A nanobody against a MarR family protein

The target is a MarR family protein with the sequence: MIAQSEGLPRIAGRVLAMLLYDGERVSFGQLAEALQVSRGSVSSSVRMLESQQLIKRVAIAGDRQDYFQMVDDAFANMVEAAVTRARRAAADIEESLHGIPASEQGPRDRVAGYAAYYRAMGDGLDATAKTLRKS

The starting nanobody, numbered sequentially along its chain, is: QVKLQESGGGLVQPGESLTLSCAVSVRILILYDVGWYRQAPGKQREMVASISIGGFTNYLDSVKGRFTVSRDNTKNTVKLQMNSLKPEDTAIYYCNAIINLEFFGGDYWGQGTQVTVSS

Co-folded model of the target and the binder:
Amino acid sequence: MIAQSEGLPRIAGRVLAMLLYDGERVSFGQLAEALQVSRGSVSSSVRMLESQQLIKRVAIAGDRQDYFQMVDDAFANMVEAAVTRARRAAADIEESLHGIPASEQGPRDRVAGYAAYYRAMGDGLDATAKTLRKS
Amino acid sequence: QVKLQESGGGLVQPGESLTLSCAVSVRILILYDVGWYRQAPGKQREMVASISIGGFTNYLDSVKGRFTVSRDNTKNTVKLQMNSLKPEDTAIYYCNAIINLEFFGGDYWGQGTQVTVSS
């Protein structure tokens, strides 16, 4: 096994993968041990994932450990973030049309095409997110 | 571990049709960008058709109007309908699936299926 220093987003991705594979509640200690990372890294990773509504903390009566599991709509939440980014890109491109003279139809048509592409992408991603939530 | 298995290749005459199919071993196919690439002998691999996670399709110019890519998210299959086949379409066709979400990433390929259009 190659020992490498890992950044926080990569460790968070490994946490999510473990929760997805196991499908069960996983304790803080289990995460640290299985992923071979420090407890501080696990703490930072789970906080990042909680803040993005991808995982939740669960308590078990009589057990002092914190447990984690994926939220029901974790993948839908991730896709919805992508919807927001695509629609923002479309809006920014549409705003740039104000800077192109009305007499320059070629450039305006090309810029409008890029905006339409991002608008269509956002709409498709939104439909995907809705499909994931119905599951 | 994601596995892709292509099928439907074969030998056909010019002008005929073939349907390629790709079985993808994933839980939620709709999360993936999926597509078909091809590689003819002595040439570089090229994108033929793709469907993004959001459903947006893209095609190689030389196949537009003749090829159609589609995805069945309930059967976890990706298909390429190839109509009006020409000798220049002869190649090994590869299925590809890519997931690129904030915390998930992967790029997976099948072993390929041969399509031969006789001259």
């Amino acid at each position: 096994m190659i020992a490498q220093s890992e950044g926080l987003p990569r460790i968070a991705g490994r946490v999510l993968a473990m929760l997805l594979y196991d499908g069960e509640r996983v304790s803080f200690g289990q995460l640290a041990e299985a992923l071979q990372v420090s407890r501080g890294s696990v703490s930072s990773s789970v906080r990042m994932l909680e803040s993005q509504q991808l995982i939740k903390r669960v308590a078990i009566a009589g057990d002092r450990q914190d447990y984690f599991q994926m939220v029901d709509d974790a993948f839908a939440n991730m896709v919805e973030a992508a919807v927001t980014r695509a629609r923002r890109a479309a809006a920014d491109i549409e705003e740039s049309l104000h800077g192109i003279p009305a007499s320059e139809q070629g450039p305006r048509d090309r810029v409008a095409g890029y905006a339409a592409y991002y608008r269509a992408m956002g709409d498709g991603l939104d439909a995907t997110a809705k499909t994931l939530r119905k599951s | 571990q994601v596995k892709l298995q292509e099928s439907g290749g074969g030998l056909v005459q010019p002008g005929e049709s073939l349907t390629l199919s790709c079985a993808v071993s994933v839980r939620i196919l709709i999360l993936y960008d999926v597509g078909w690439y091809r590689q003819a002998p002595g040439k570089q691999r090229e994108m033929v058709a793709s469907i993004s996670i959001g459903g947006f399709t893209n095609y190689l110019d030389s196949v537009k109007g003749r090829f159609t890519v589609s995805r069945d998210n309930t059967k976890n299959t990706v298909k390429l309908q190839m109509n009006s086949l020409k000798p220049e379409d002869t190649a090994i066709y590869y299925c590809n699936a890519i997931i690129n979400l904030e915390f998930f990433g992967g790029d997976y390929w099948g072993q390929g299926t041969q399509v031969t259009v006789s001259s």

All structures and binding outcomes described here come from computed models of the complex, and none has been measured.

Scoring of I53Y places it far below the starting design in predicted binding. The binder's Ile53, in CDR2, lies against target Leu125, and its backbone hydrogen bonds to target Thr128. With tyrosine here, the model finds no reliable binding arrangement. A backbone hydrogen bond holds the loop close to the target helix, which may leave too little room for a ring. The starting design remains the running best.

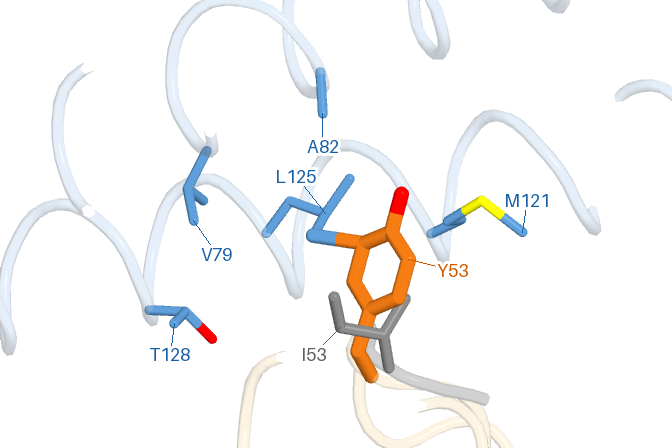
I53Y near target Met121, Leu125 and Thr128, with the old side chain gray, the new one orange and target residues blue. Each close-up shows one of several predicted models, with close polar atoms joined by dashes; only those that persist from model to model count as bonds in the text.

Our model estimates that L31S, in CDR1, diminishes binding. The binder's Leu31 rests on target Phe75, whereas the serine variant cannot be placed with confidence. Serine is short and polar, so it probably fails to cover the aromatic surface that leucine shields from water. Leu31 stays.

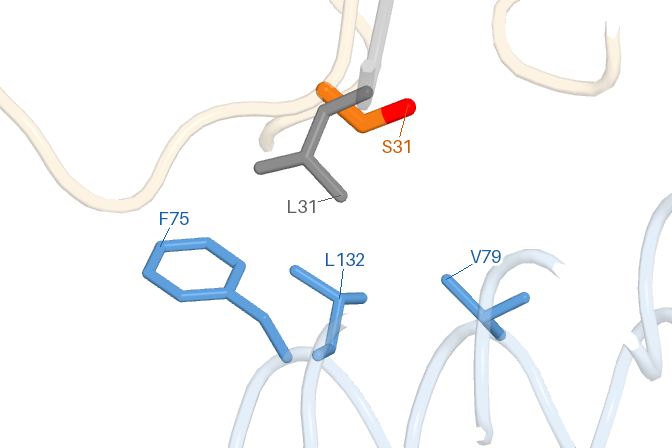
L31S, overlaid on the earlier pose, with target Phe75, Val79 and Leu132.

Against the running best, E102T is predicted to make a much poorer binder. Glu102, in the binder's CDR3, only grazes target Gln52, yet the threonine variant has no dependable pose. So light a contact does not explain the loss. Threonine branches next to the backbone and might alter the shape of the loop.

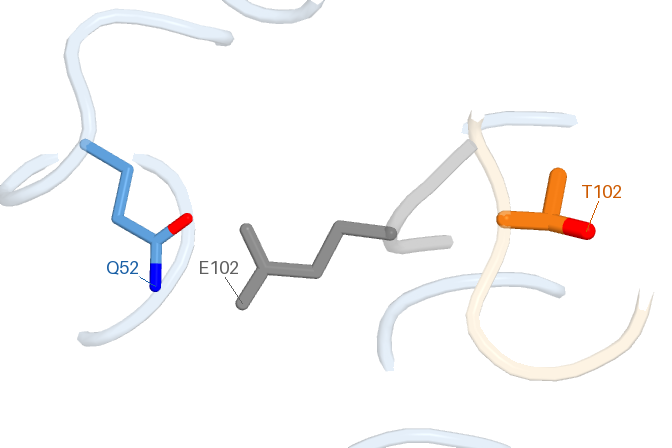
E102T, overlaid on the earlier pose, beside target Gln52.

E102F also ranks far below the running best in predicted binding. An aromatic ring replaces the flexible, charged side chain at the edge of target Gln52, and again no convincing complex emerges. A lightly contacting position may be largely exposed to water, where added hydrophobic bulk offers little. Neither mutation of Glu102 is kept.

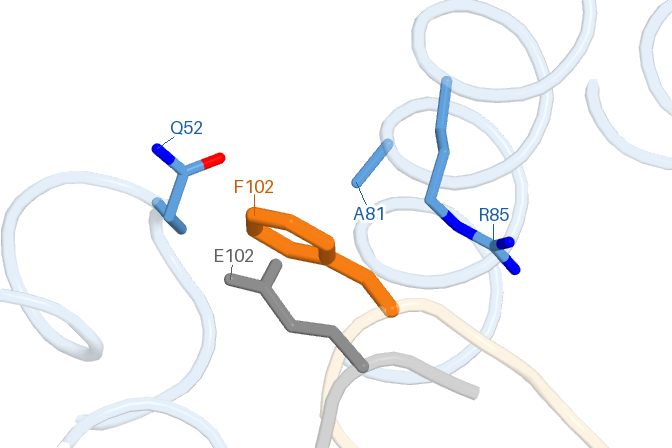
E102F with target Gln52, Ala81 and Arg85.

The model estimates that E102Q boosts binding. Gln102 brushes target Gln52 just as glutamate did. Elsewhere, the binder's Leu31 gains a contact with target Leu132, while its Phe104 loses one with target Phe75. Glutamine keeps the length and polarity of glutamate without the charge, so the three replacements together suggest a preference for a long, neutral, polar side chain, though the local contacts do not show why. This variant becomes the running best.

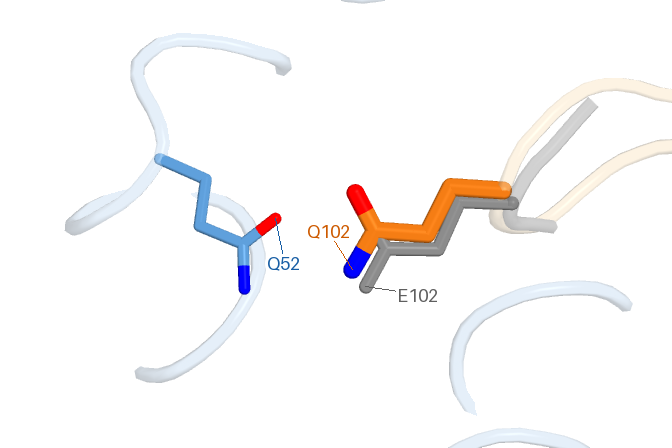
E102Q beside target Gln52.

Compared with the running best, I99Y is expected to bind far more weakly. The binder's Ile99, in CDR3, has no consistent contact with the target, and the tyrosine variant yields no trustworthy pose. No lost contact accounts for this, although a larger residue could disturb the interface loops nearby. Ile99 is retained.

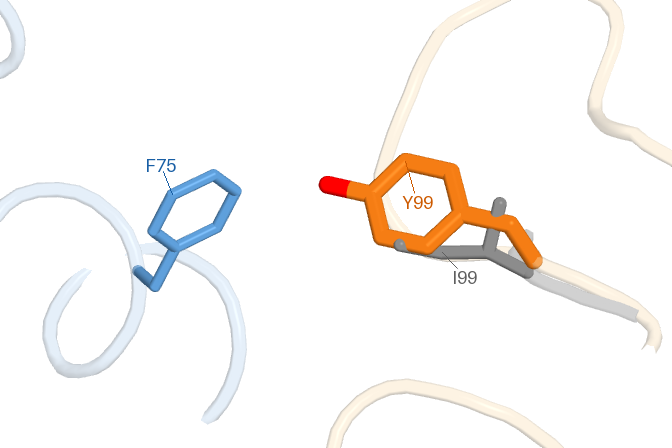
I99Y, overlaid on the earlier pose, near target Phe75.

Scoring of F104L with Y108I, both in CDR3, puts predicted binding far below the running best. The binder's Phe104 sits against target Ala17, Leu20 and Tyr21, while its Tyr108 makes no lasting target contact. The double variant cannot be positioned reliably. Leucine's smaller surface is a plausible cause, but Tyr108 may support the loop, and the two effects cannot be separated. Both mutations are dropped.

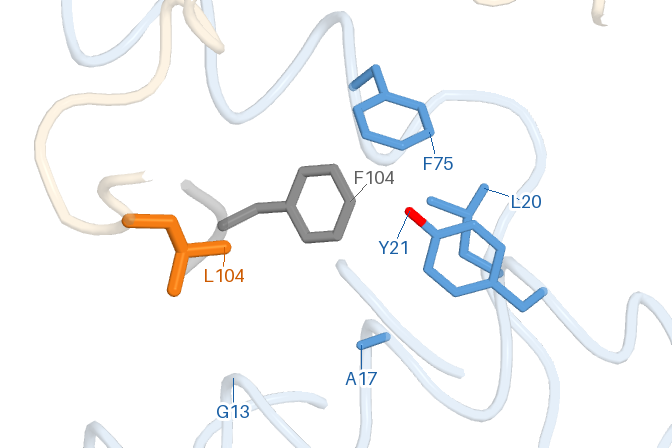
F104L, overlaid on the earlier pose, with target Ala17, Leu20, Tyr21 and Phe75.

Our model estimates that F103T greatly diminishes binding. The binder's Phe103, in CDR3, nestles among target Ala12, Leu16, Met48, Leu49, Gln52 and Leu54, a mostly hydrophobic pocket. With threonine, the pose becomes uncertain. A small polar side chain would leave much of this pocket empty, which suggests that the ring serves as an anchor. Phe103 stays.

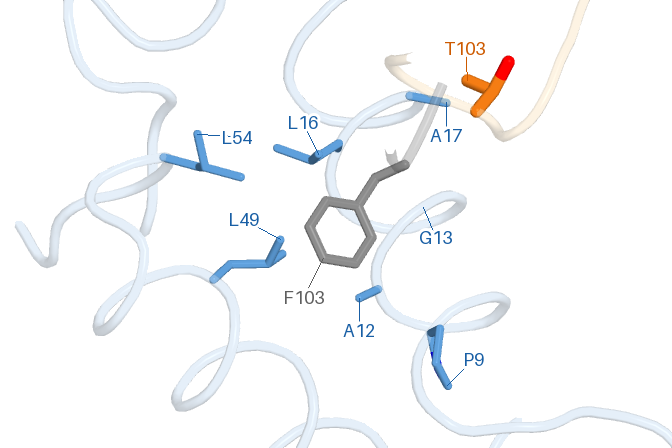
F103T, overlaid on the earlier pose, among target Pro9, Ala12, Leu16, Leu49 and Leu54.

Against the running best, G54A is predicted to give a better binder. Gly54, in the binder's CDR2, only skims target Gly124, Leu125 and Thr128, whereas alanine settles against Gly124 and Leu125. A glycine in a target helix leaves a shallow hollow, and a methyl group seems well sized to fill it. G54A joins E102Q in the running best.

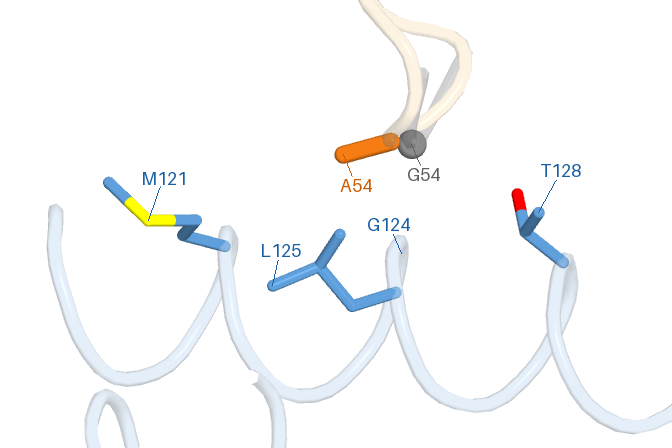
G54A with target Gly124, Leu125 and Thr128.

A54V falls far below the running best in predicted binding. Valine still meets target Gly124 and Leu125, but the surrounding contacts suffer. The binder's Ile30 leaves target Thr131, its Phe56 leaves target Met121, and its Ile53 loses the backbone hydrogen bond to target Thr128. The branched side chain apparently props the surfaces apart, so filling the hollow helps only up to a point. Ala54 is kept.

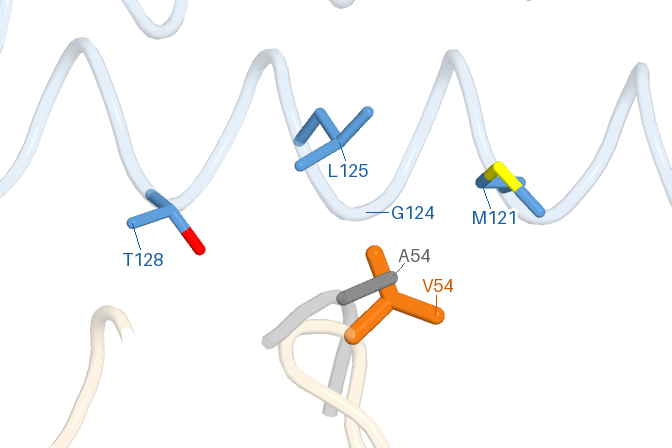
A54V with target Met121, Gly124, Leu125 and Thr128.

The model estimates that F104Y sharply reduces binding. In the running best, the binder's Phe104 lies among target Leu16, Leu20 and Phe75, and the tyrosine variant has no well-defined pose. The only addition is a hydroxyl group, which may be too bulky here or lack a hydrogen-bonding partner among these nonpolar side chains. Phe104 is retained.

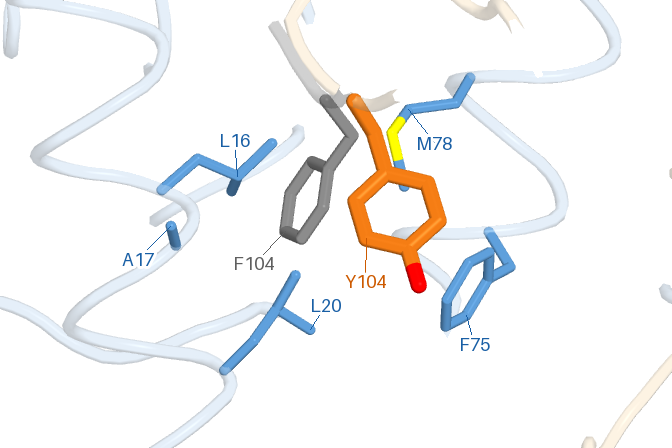
F104Y with target Leu16, Leu20, Phe75 and Met78.

Relative to the running best, I53F is expected to make a far weaker binder. The model can no longer place the nanobody securely, so neither the contact with target Leu125 nor the hydrogen bond to target Thr128 can be confirmed. Since phenylalanine fares as tyrosine did, the ring's size or shape is a likelier obstacle than the hydroxyl. Ile53 stays.

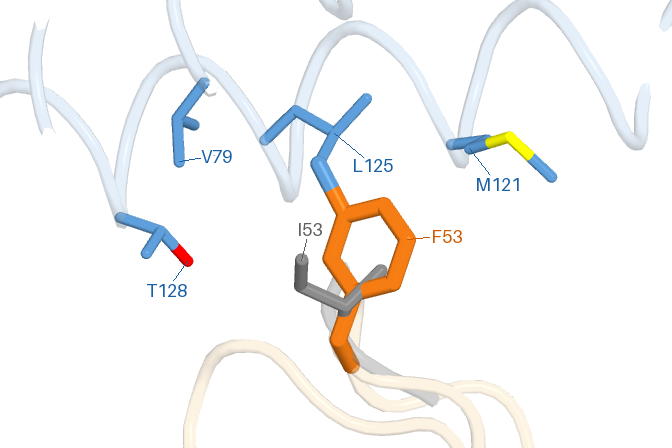
I53F with target Val79, Met121, Leu125 and Thr128.

Scoring of F103D with F104R places the pair far below the running best in predicted binding. The binder's Phe103 had occupied the pocket around target Leu16, Leu49 and Leu54, and its Phe104 had covered target Leu20 and Phe75. No credible pose survives. Burying charges in nonpolar surroundings is costly and probably explains the result, though the share of each mutation is unknown. Neither is kept.

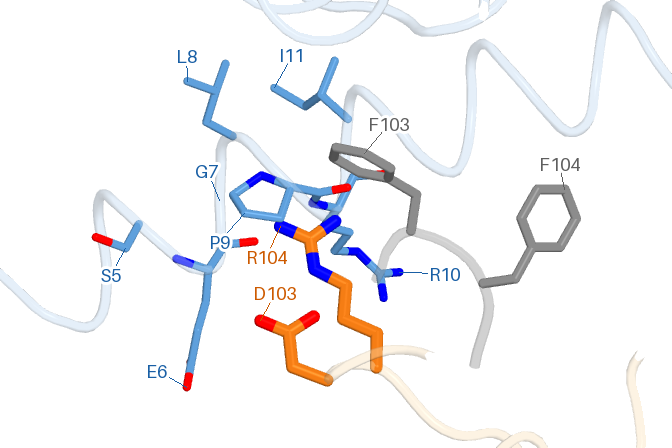
F103D and F104R, overlaid on the earlier pose, with target residues Ser5 to Ile11.

Our model estimates that I53H weakens binding severely. Histidine is smaller and more polar than phenylalanine, yet it too gives no reliable pose in place of the isoleucine that rests on target Leu125. Rings of differing polarity all fare badly, which points to a need for a compact aliphatic shape. The running best is unchanged.

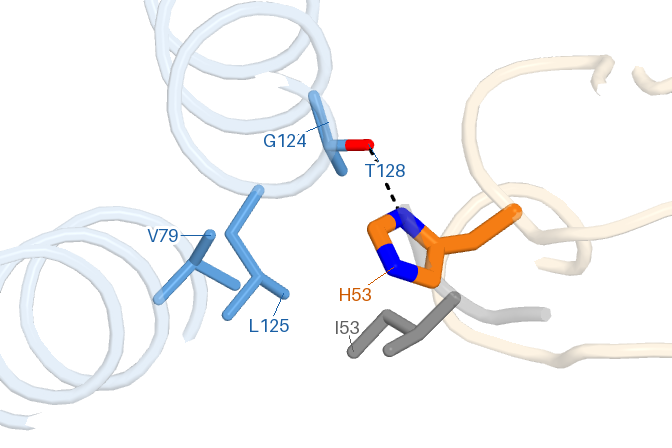
I53H with target Gly124, Leu125 and Thr128.

Against the running best, R27M is predicted to leave binding about the same. The binder's Arg27, in CDR1, hydrogen bonds to the backbone of target Leu20, while methionine makes a nonpolar contact with that same residue. One interaction seems to compensate for the other. With no clear gain, Arg27 remains.

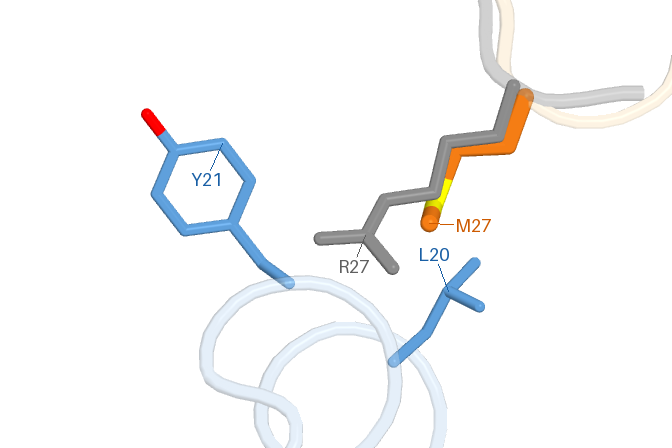
R27M with target Leu20 and Tyr21.

F103Y with G105E, both in CDR3, ranks above the running best in predicted binding. The binder's Tyr103 holds the same pocket, trading target Met48 for Gly13 and adding a hydrogen bond to target Gln52. Position 105 has no persistent target contact as either glycine or glutamate, and the binder's Leu101 loses its contact with target Met78. The new hydrogen bond is an attractive explanation, but Glu105 could also influence the loop, so the credit belongs to the pair. Both mutations enter the running best.

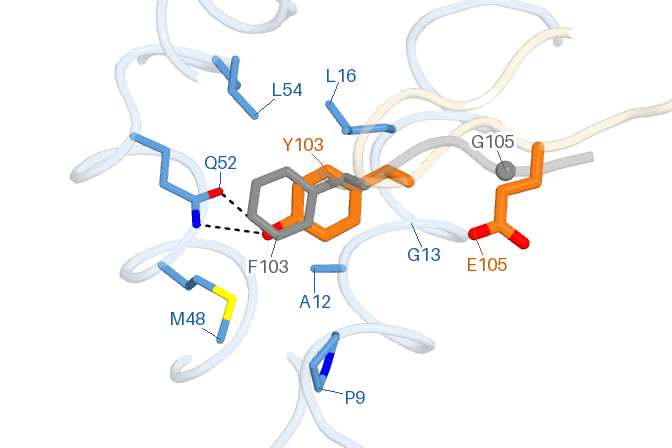
F103Y and G105E with target Pro9, Gly13, Leu16, Gln52 and Leu54.

The model estimates that I28L with I99Y greatly reduces binding. The binder's Ile28, in CDR1, rests on target Phe75, whereas Leu28 merely grazes target Leu20. Tyr99 now lies against both of those target residues. Meanwhile, the binder's Phe104 moves from target Phe75 toward Gly13 and Ala17, and its Tyr103 loses target Ala12 and Gly13. The new ring may displace better-fitting groups, consistent with the poor result for I99Y alone, but the effect of I28L is not isolated. Both are discarded.

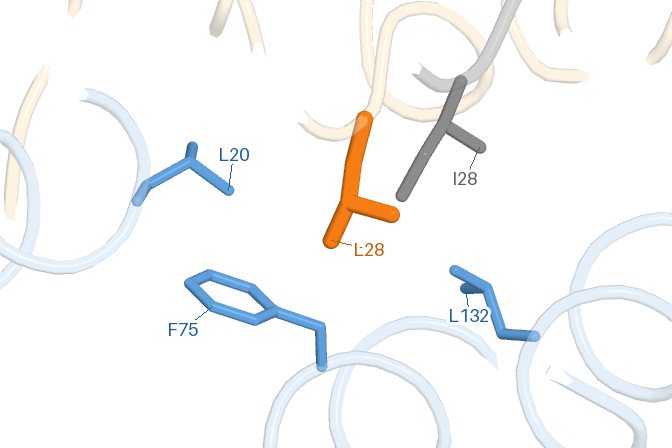
I28L with target Leu20, Phe75 and Leu132.

The best design overall carries G54A, E102Q, F103Y and G105E. It is predicted to bind far better than the starting nanobody, although its modelled interface is only moderately confident. Its sequence is: QVKLQESGGGLVQPGESLTLSCAVSVRILILYDVGWYRQAPGKQREMVASISIAGFTNYLDSVKGRFTVSRDNTKNTVKLQMNSLKPEDTAIYYCNAIINLQYFEGDYWGQGTQVTVSS

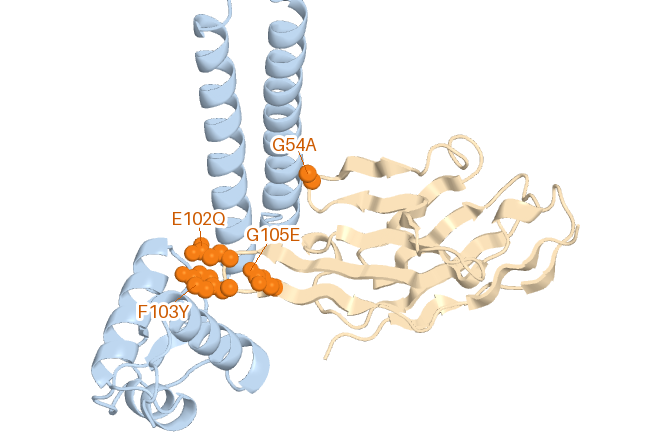
The final complex, with the target pale blue, the binder pale orange and side chains that differ from the start shown as orange spheres.

The predictions favor a binder that covers this target's helices with closely fitted, mostly hydrophobic side chains. In CDR3, position 103 calls for an aromatic ring in the pocket around target Leu16, Leu49 and Leu54, where tyrosine can also hydrogen bond to Gln52; that gain was seen only together with Glu105. Position 104 favors phenylalanine against target Leu16, Leu20, Phe75 and Met78. A hydroxyl is thus accommodated at 103, where it has a partner, but disfavored next door. Glutamine is the preferred residue tried at 102.

In CDR1, the binder's Ile28, Ile30 and Leu31 supply aliphatic cover for target Phe75 and the stretch from Thr128 to Leu132, while position 27 accepts arginine or methionine. In CDR2, the models favor isoleucine at 53, with its backbone bonded to target Thr128, and alanine at 54 over target Gly124. The binder's Phe56 extends this surface to target Tyr117, Ala120 and Met121.

The predictions argue against rings at binder position 53, valine at 54, serine at 31, tyrosine at 99 or 104, threonine or phenylalanine at 102, a small polar residue at 103, and charges replacing the aromatic pair at 103 and 104.